# Reading a minibinder interface, edit by edit

The target is a DUF3168 domain-containing protein from Hafniaceae.

Target sequence: MIEQAIKTELEALTGLPVYPLLLPADVVEGITYQCVSDPPLETGLVRTSVVRARFQIRIIILNDYTRLKTLDRQIWGKWQTIRHGFIADFPVQYVERGNLRETPTPQTSNQQLYDLLREYFITYVEVSP

Starting minibinder: SIAAQGRAAFEEERAHLRRYFKRSGNTEIVTPFTAKDDDGEPRERMLVIHFRDDEFSYWLAQQ

Structure prediction before any mutation:
Amino acid sequence: MIEQAIKTELEALTGLPVYPLLLPADVVEGITYQCVSDPPLETGLVRTSVVRARFQIRIIILNDYTRLKTLDRQIWGKWQTIRHGFIADFPVQYVERGNLRETPTPQTSNQQLYDLLREYFITYVEVSP
Amino acid sequence: SIAAQGRAAFEEERAHLRRYFKRSGNTEIVTPFTAKDDDGEPRERMLVIHFRDDEFSYWLAQQ
Repeated sequence: MIEQAIKTELEALTGLPVYPLLLPADVVEGITYQCVSDPPLETGLVRTSVVRARFQIRIIILNDYTRLKTLDRQIWGKWQTIRHGFIADFPVQYVERGNLRETPTPQTSNQQLYDLLREYFITYVEVSP
Repeated sequence: SIAAQGRAAFEEERAHLRRYFKRSGNTEIVTPFTAKDDDGEPRERMLVIHFRDDEFSYWLAQQ
């Protein structure tokens, strides 16, 4: 599944723990992923099994805004090179970068939790069960 | 013609696409290419490419 490939790839690229939807309560820094839509790629009259899925990738870092931005740039740096290639071992045709949203949330009275949400559109073949 | 340019774009990537299909196990992709229309204006079109039984077939997708 593409979700497992995203998890594997992001863990290898960033060294951070990666989870679906939410970080566990005992994880302070990490990455989450969520597929928010996966419509078939529009090709007019030709039917294909290709989808253009919108993924939200959230990076959460304590007290290091520069590291947050660096990780965001590193993910795109790798994914922008994909043209009929792979995320980990999962075949991906290409990746397009979408919206950015950043949210500071204090962890404690003297600490700052930085939260960066980046959207990606990932085009790949959906395998039907 | 746009069709001829689509064929040329496919042929340029044929070897890479063969490796991709063999490694991935996929049988189809949809890939963009840029072609010039009759007025010389650049246009982006979609090429649907199938790979089955070690053979390619492809055609232009309508946008």

All structures and effects below come from a structure prediction model rather than from measurement, and real binding may differ.

## The first helix

The first mutant is H16N. In the binder's first helix, H16 hydrogen bonds to the backbone of target R83 and H84. The edit is expected to reduce affinity relative to the parent, meaning the best design so far, which changes only when a mutant improves on it. The model cannot place this mutant with confidence. Asparagine may be too short to reach that backbone.

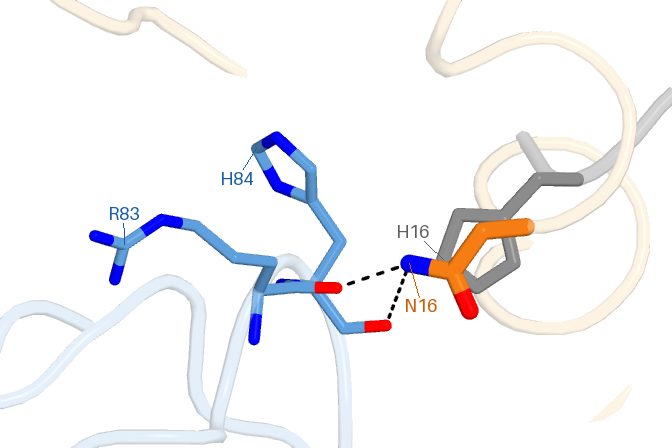
H16N beside target R83 and H84, with the old side chain in gray, the new one in orange and target residues in blue. Only one of the repeated predictions is pictured each time, with dashes for its possible hydrogen bonds; the discussion ignores those that don't recur across predictions.

Further along the helix, S24G alters a serine that rests against target F86 and P91. The modelled interaction gets weaker, and no reliable binding arrangement emerges. Glycine offers no side chain to pack and tends to loosen helices, and either could matter.

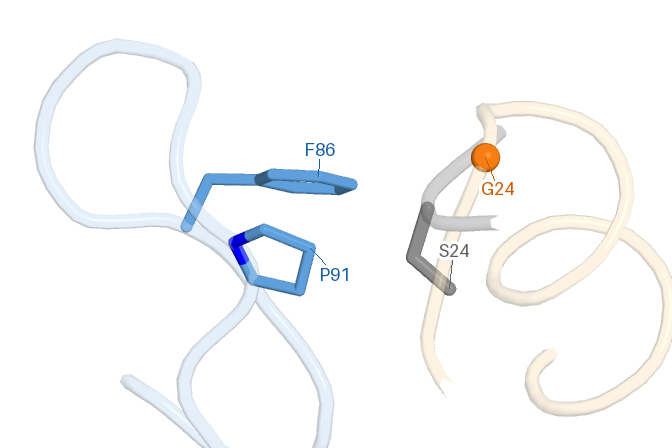
S24G with target F86 and P91.

R23F replaces the neighbouring arginine, which lies against target F86 and forms a salt bridge with target D89. Predicted affinity falls, and the binder's placement becomes uncertain. Phenylalanine cannot pair with an aspartate, though that alone does not establish the cause.

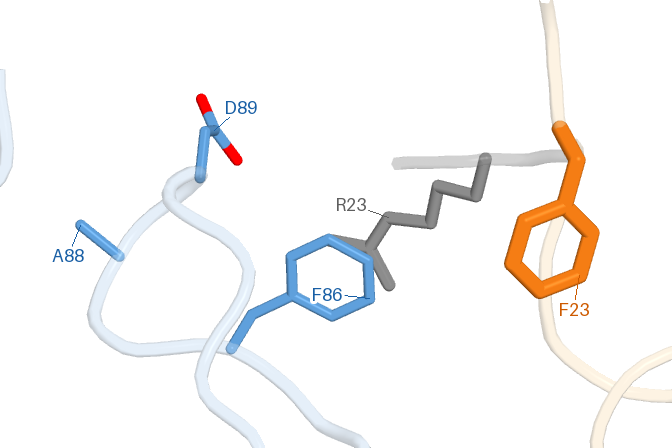
R23F laid onto the parent's pose, near target F86, A88 and D89.

## The strands

V30Y edits the binder's first strand, where V30 nestles among target L41, T43, T48 and V50 while its backbone hydrogen bonds to target Q93. This is expected to reduce affinity. The model finds no convincing fit, plausibly because a tyrosine ring is too large for the space.

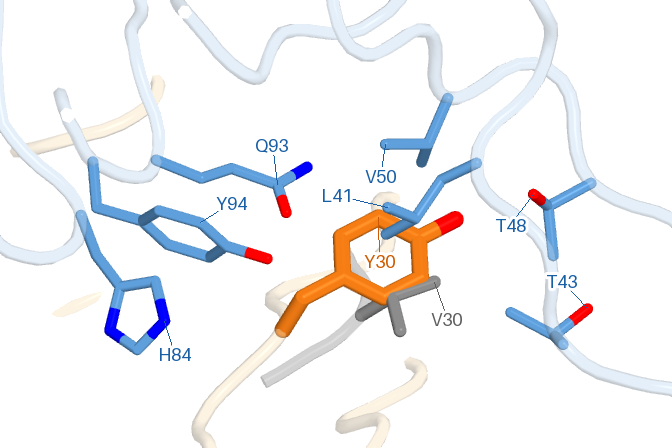
V30Y laid onto the parent's pose, with target residues including L41, T43, T48 and V50.

On the third strand, W59V shrinks a tryptophan that touches target V46. The modelled interaction gets stronger, and this mutant becomes the parent. Valine keeps the contact with V46, and binder V48 now meets target T48. The smaller side chain may let the binder's strands settle more comfortably against this target loop.

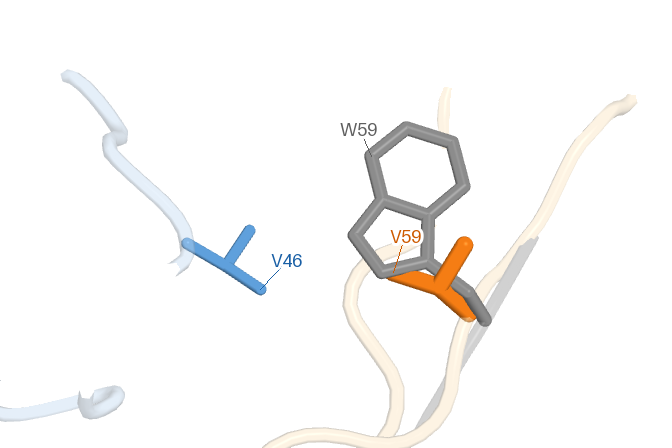
W59V next to target V46.

V30L lengthens the first-strand valine that sits among target L41, T43, T48 and V50. Expected affinity drops. Leucine keeps those contacts except T48, and backbone hydrogen bonds appear from L30 to target H84 and from binder E28 to target Q93. However, binder E13 loses its salt bridge to target R83. Together with the tyrosine result, this suggests that the site suits a compact, strand-favoring valine.

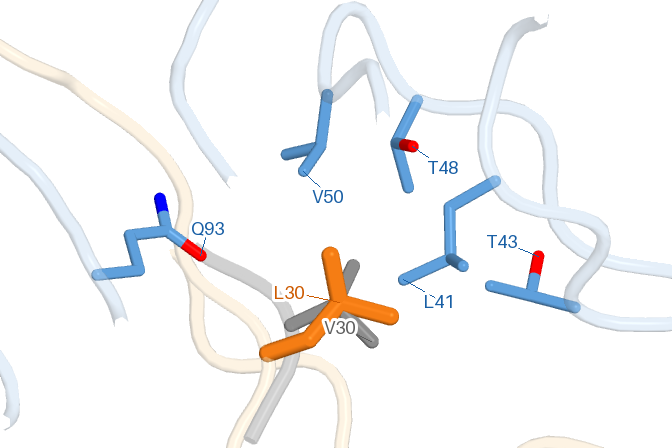
V30L among target L41, T43, T48, V50 and Q93.

## Around the target's R83 to Q93 stretch

S24W puts tryptophan in place of the helix serine that touches target F86 and P91. The modelled interaction weakens, leaving no trustworthy picture of the complex. Crowding is a likely cause. Since glycine also fares poorly, the position seems to want a side chain that is present but small.

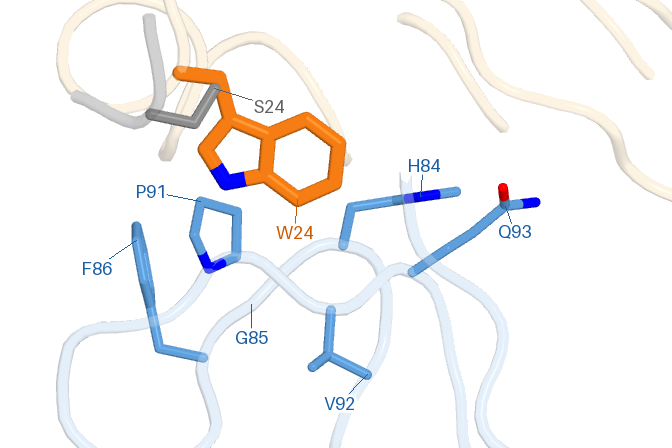
S24W with target residues including F86, P91 and Q93.

E13R reverses the charge of the helix glutamate that pairs with target R83. Predicted affinity is essentially unchanged, so the parent stays. The arginine finds no lasting partner. Meanwhile, binder V30 gains a backbone hydrogen bond to target H84 and leaves target T48, and binder V48 reaches target T43. The salt bridge appears dispensable, as exposed ones often are.

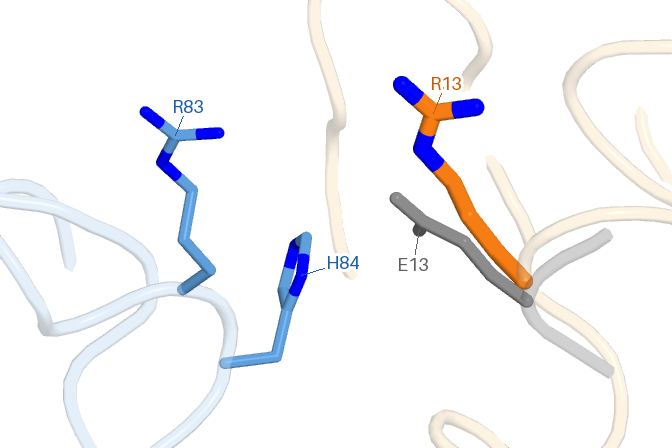
E13R near target R83 and H84.

Y20W enlarges the helix tyrosine that lies across target H84, G85, F86 and P91. The modelled interaction holds about steady, and the edit is not kept. Tryptophan covers the same residues, extends to target Q93 and hydrogen bonds to the backbone of H84 and G85. Either ring seems able to cover this surface, and the added contacts bring no clear benefit.

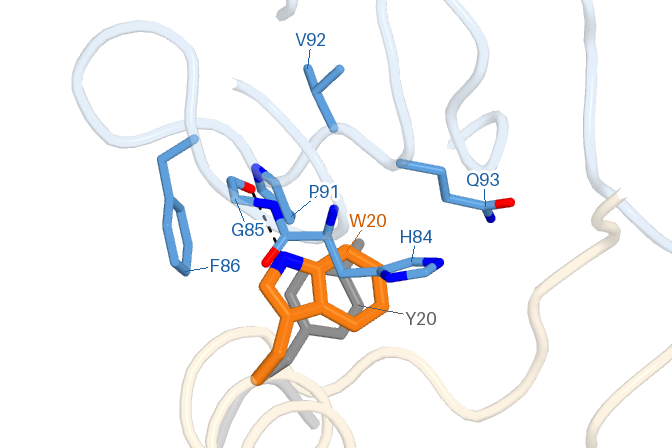
Y20W with target H84 to F86 and P91 to Q93.

R23L changes the helix arginine, which in this parent touches only target F86. The edit is expected to reduce affinity sharply, and the model no longer settles on a binding position. Leucine might seem a natural partner for phenylalanine, and the contacts do not explain so large a loss.

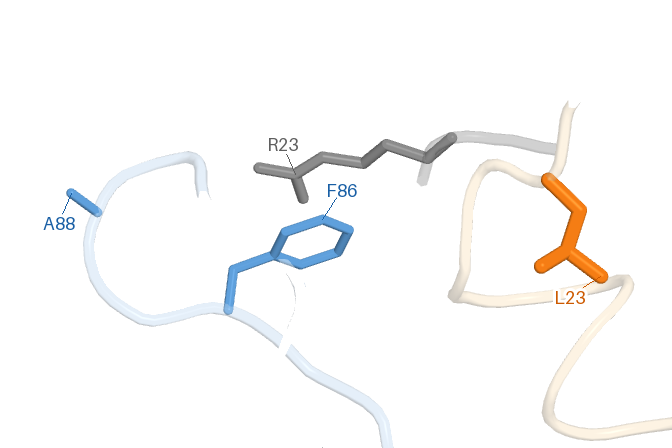
R23L laid onto the parent's pose, beside target F86 and A88.

In the first strand, T31Q swaps out a threonine that hydrogen bonds to target H84. Expected affinity stays about level, and threonine remains. Glutamine only grazes H84, while binder A61 shifts from target T43 to V46. The threonine's hydrogen bond apparently contributes little on its own.

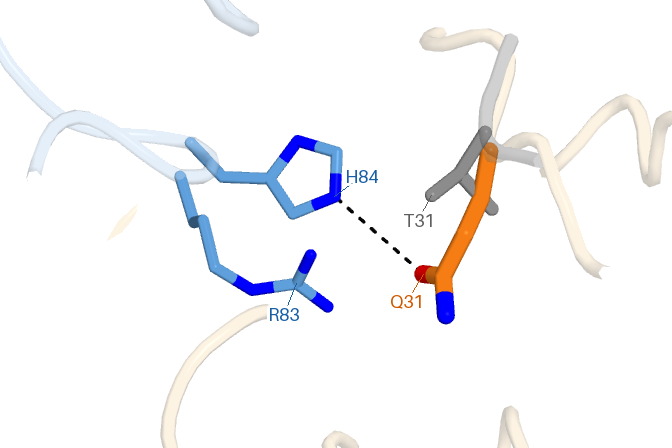
T31Q beside target R83 and H84.

With Y20L, an aliphatic side chain takes over from the ring spanning target H84, G85, F86 and P91. The modelled interaction gets much weaker, and the binder cannot be positioned reliably. Given that tryptophan is tolerated, leucine probably lacks the broad, flat face needed to lie over the target's glycine and its neighbours.

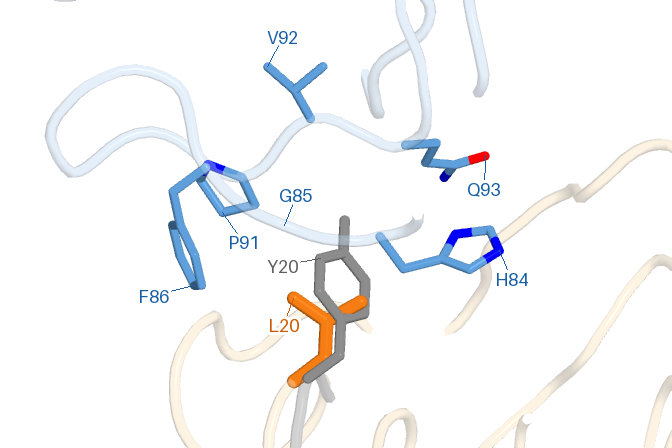
Y20L with target residues including H84, G85, F86 and P91.

E13N puts a neutral amide where the helix forms its salt bridge with target R83. There is no appreciable change in predicted affinity, and the parent stands. Asparagine makes no consistent target contact, and binder V30 again trades its contact with target T48 for a backbone hydrogen bond to target H84. Charge at position 13 seems to matter little.

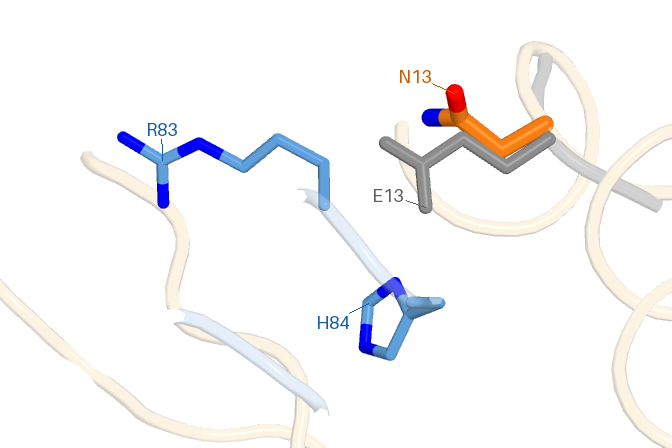
E13N near target R83 and H84.

## The loop and the first strand

N26L sits in the loop between the binder's helix and first strand, where asparagine touches target V125. It is expected to enhance affinity greatly, and it joins W59V in the parent. Leucine contacts both P91 and V125 on the target. Binder Y20 leaves P91 and forms hydrogen bonds with target Q93 and the backbone of G85 and V92, while binder V30 lets go of target T43 and T48. The likely gain comes from matching a nonpolar patch with a nonpolar side chain, since an amide is costly to pull out of water.

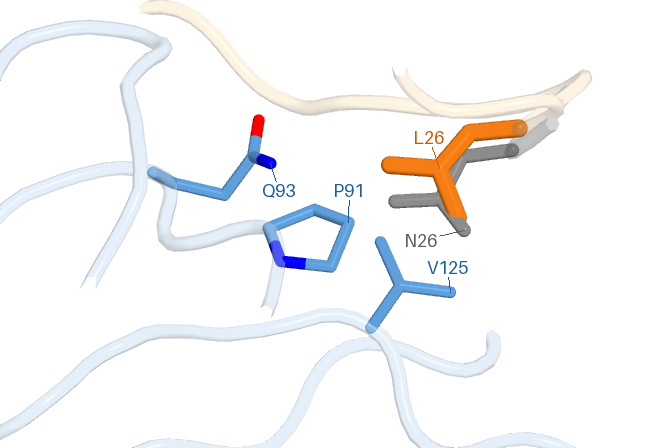
N26L with target P91, Q93 and V125.

I29A trims a first-strand isoleucine that presses on target H84 and Q93. The modelled interaction becomes much stronger, so this edit is carried forward too. Alanine hardly reaches either residue. Binder Y20 returns to target P91 and gives up its bonds to the target backbone, binder E13 packs against target R83, and binder E28 loses its hydrogen bond to the side chain of target S49. These contacts do not readily explain the gain, though isoleucine's bulk may hinder its neighbours from seating well.

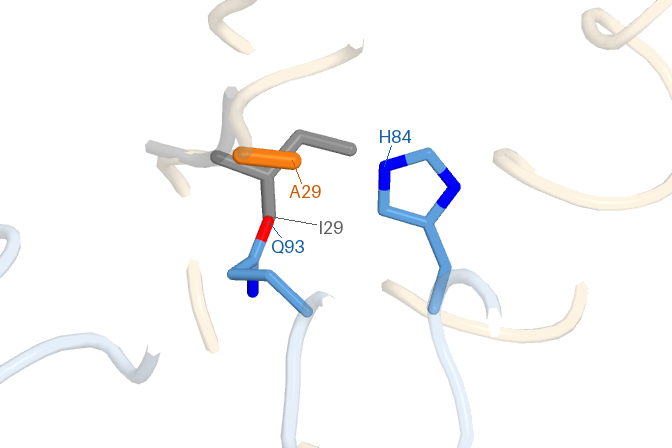
I29A beside target H84 and Q93.

## The helix face over target F86

Y20T puts a small polar residue in place of the tyrosine, which now covers target H84, G85, F86 and P91 and hydrogen bonds to Q93. Predicted affinity falls steeply. Threonine still touches H84 and F86 and bonds to the H84 backbone, but misses G85, P91 and Q93. Binder V30 also loses its backbone bond to H84, and binder T31 no longer packs there. As with leucine, the missing ring is the probable cause.

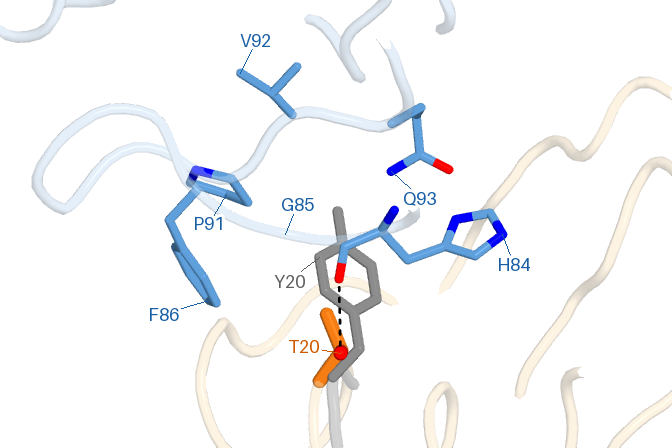
Y20T with target H84 to F86 and P91 to Q93.

R23K exchanges one positive residue for another. In this parent, the arginine leans on target F86 and pairs with target D89. The modelled interaction is about as strong as before, and arginine stays. Lysine keeps the F86 contact without the salt bridge, which suggests that the pairing is optional here.

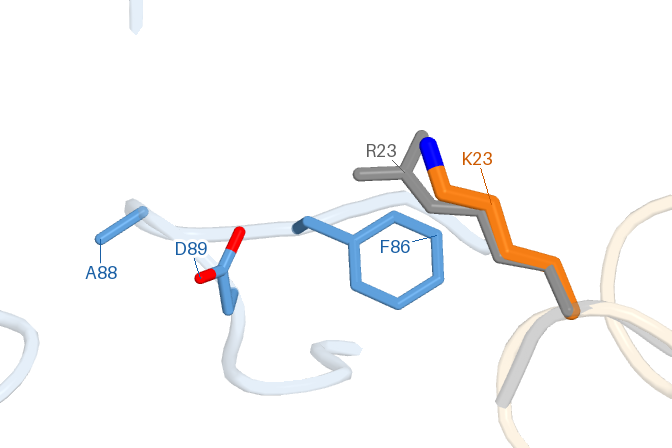
R23K near target F86, A88 and D89.

R23W brings a large aromatic ring to the same position, in place of arginine's contacts with target F86 and D89. Expected affinity is much the same, and the parent is retained. Tryptophan makes no persistent contact, while binder Y20 regains hydrogen bonds to the backbone of target G85 and V92. Those bonds may compensate, or this parent may depend less on position 23 than the ones that receive phenylalanine and leucine.

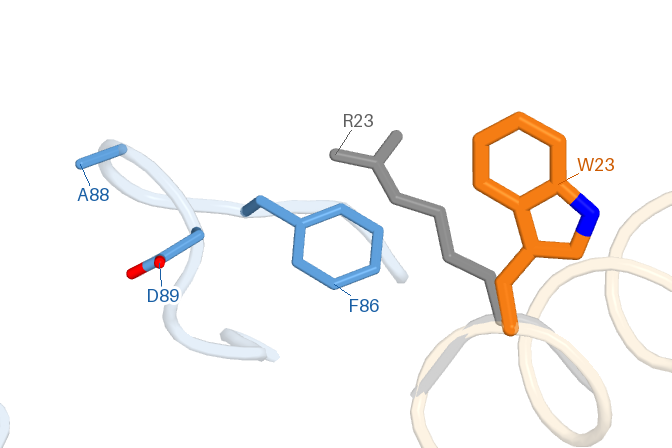
R23W near target F86, A88 and D89.

## The whole interface

The best design is W59V+N26L+I29A. Its interface is confidently modelled, and its predicted affinity is far above that of the start.

Final sequence: SIAAQGRAAFEEERAHLRRYFKRSGLTEAVTPFTAKDDDGEPRERMLVIHFRDDEFSYVLAQQ

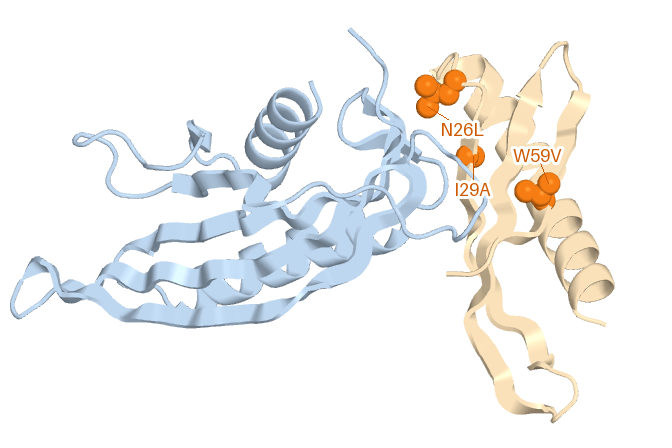
The final complex, with the target in pale blue, the binder in pale orange and the side chains changed by W59V+N26L+I29A as orange spheres.

The predictions favor a binder whose helix covers target H84, G85, F86 and P91, and whose first strand makes backbone hydrogen bonds to target H84 and Q93. On the helix, they call for a large aromatic at position 20, either tyrosine or tryptophan, with histidine at 16 reaching the target backbone and a small serine at 24. Arginine is the safest choice at 23, although the best design tolerates lysine or tryptophan. Positions 13 and 31 accept the replacements tried.

Beyond the helix, the model prefers nonpolar side chains of modest size: leucine at 26 against target P91 and V125, alanine at 29, valine at 30 against target L41 and V50, and valine at 59 against target V46. It disfavors losing the ring at 20, asparagine at 16 or 26, glycine at 24, and extra bulk at 24, 29, 30 or 59. Phenylalanine and leucine at 23 are also predicted to weaken binding, at least in the parents where they are tried.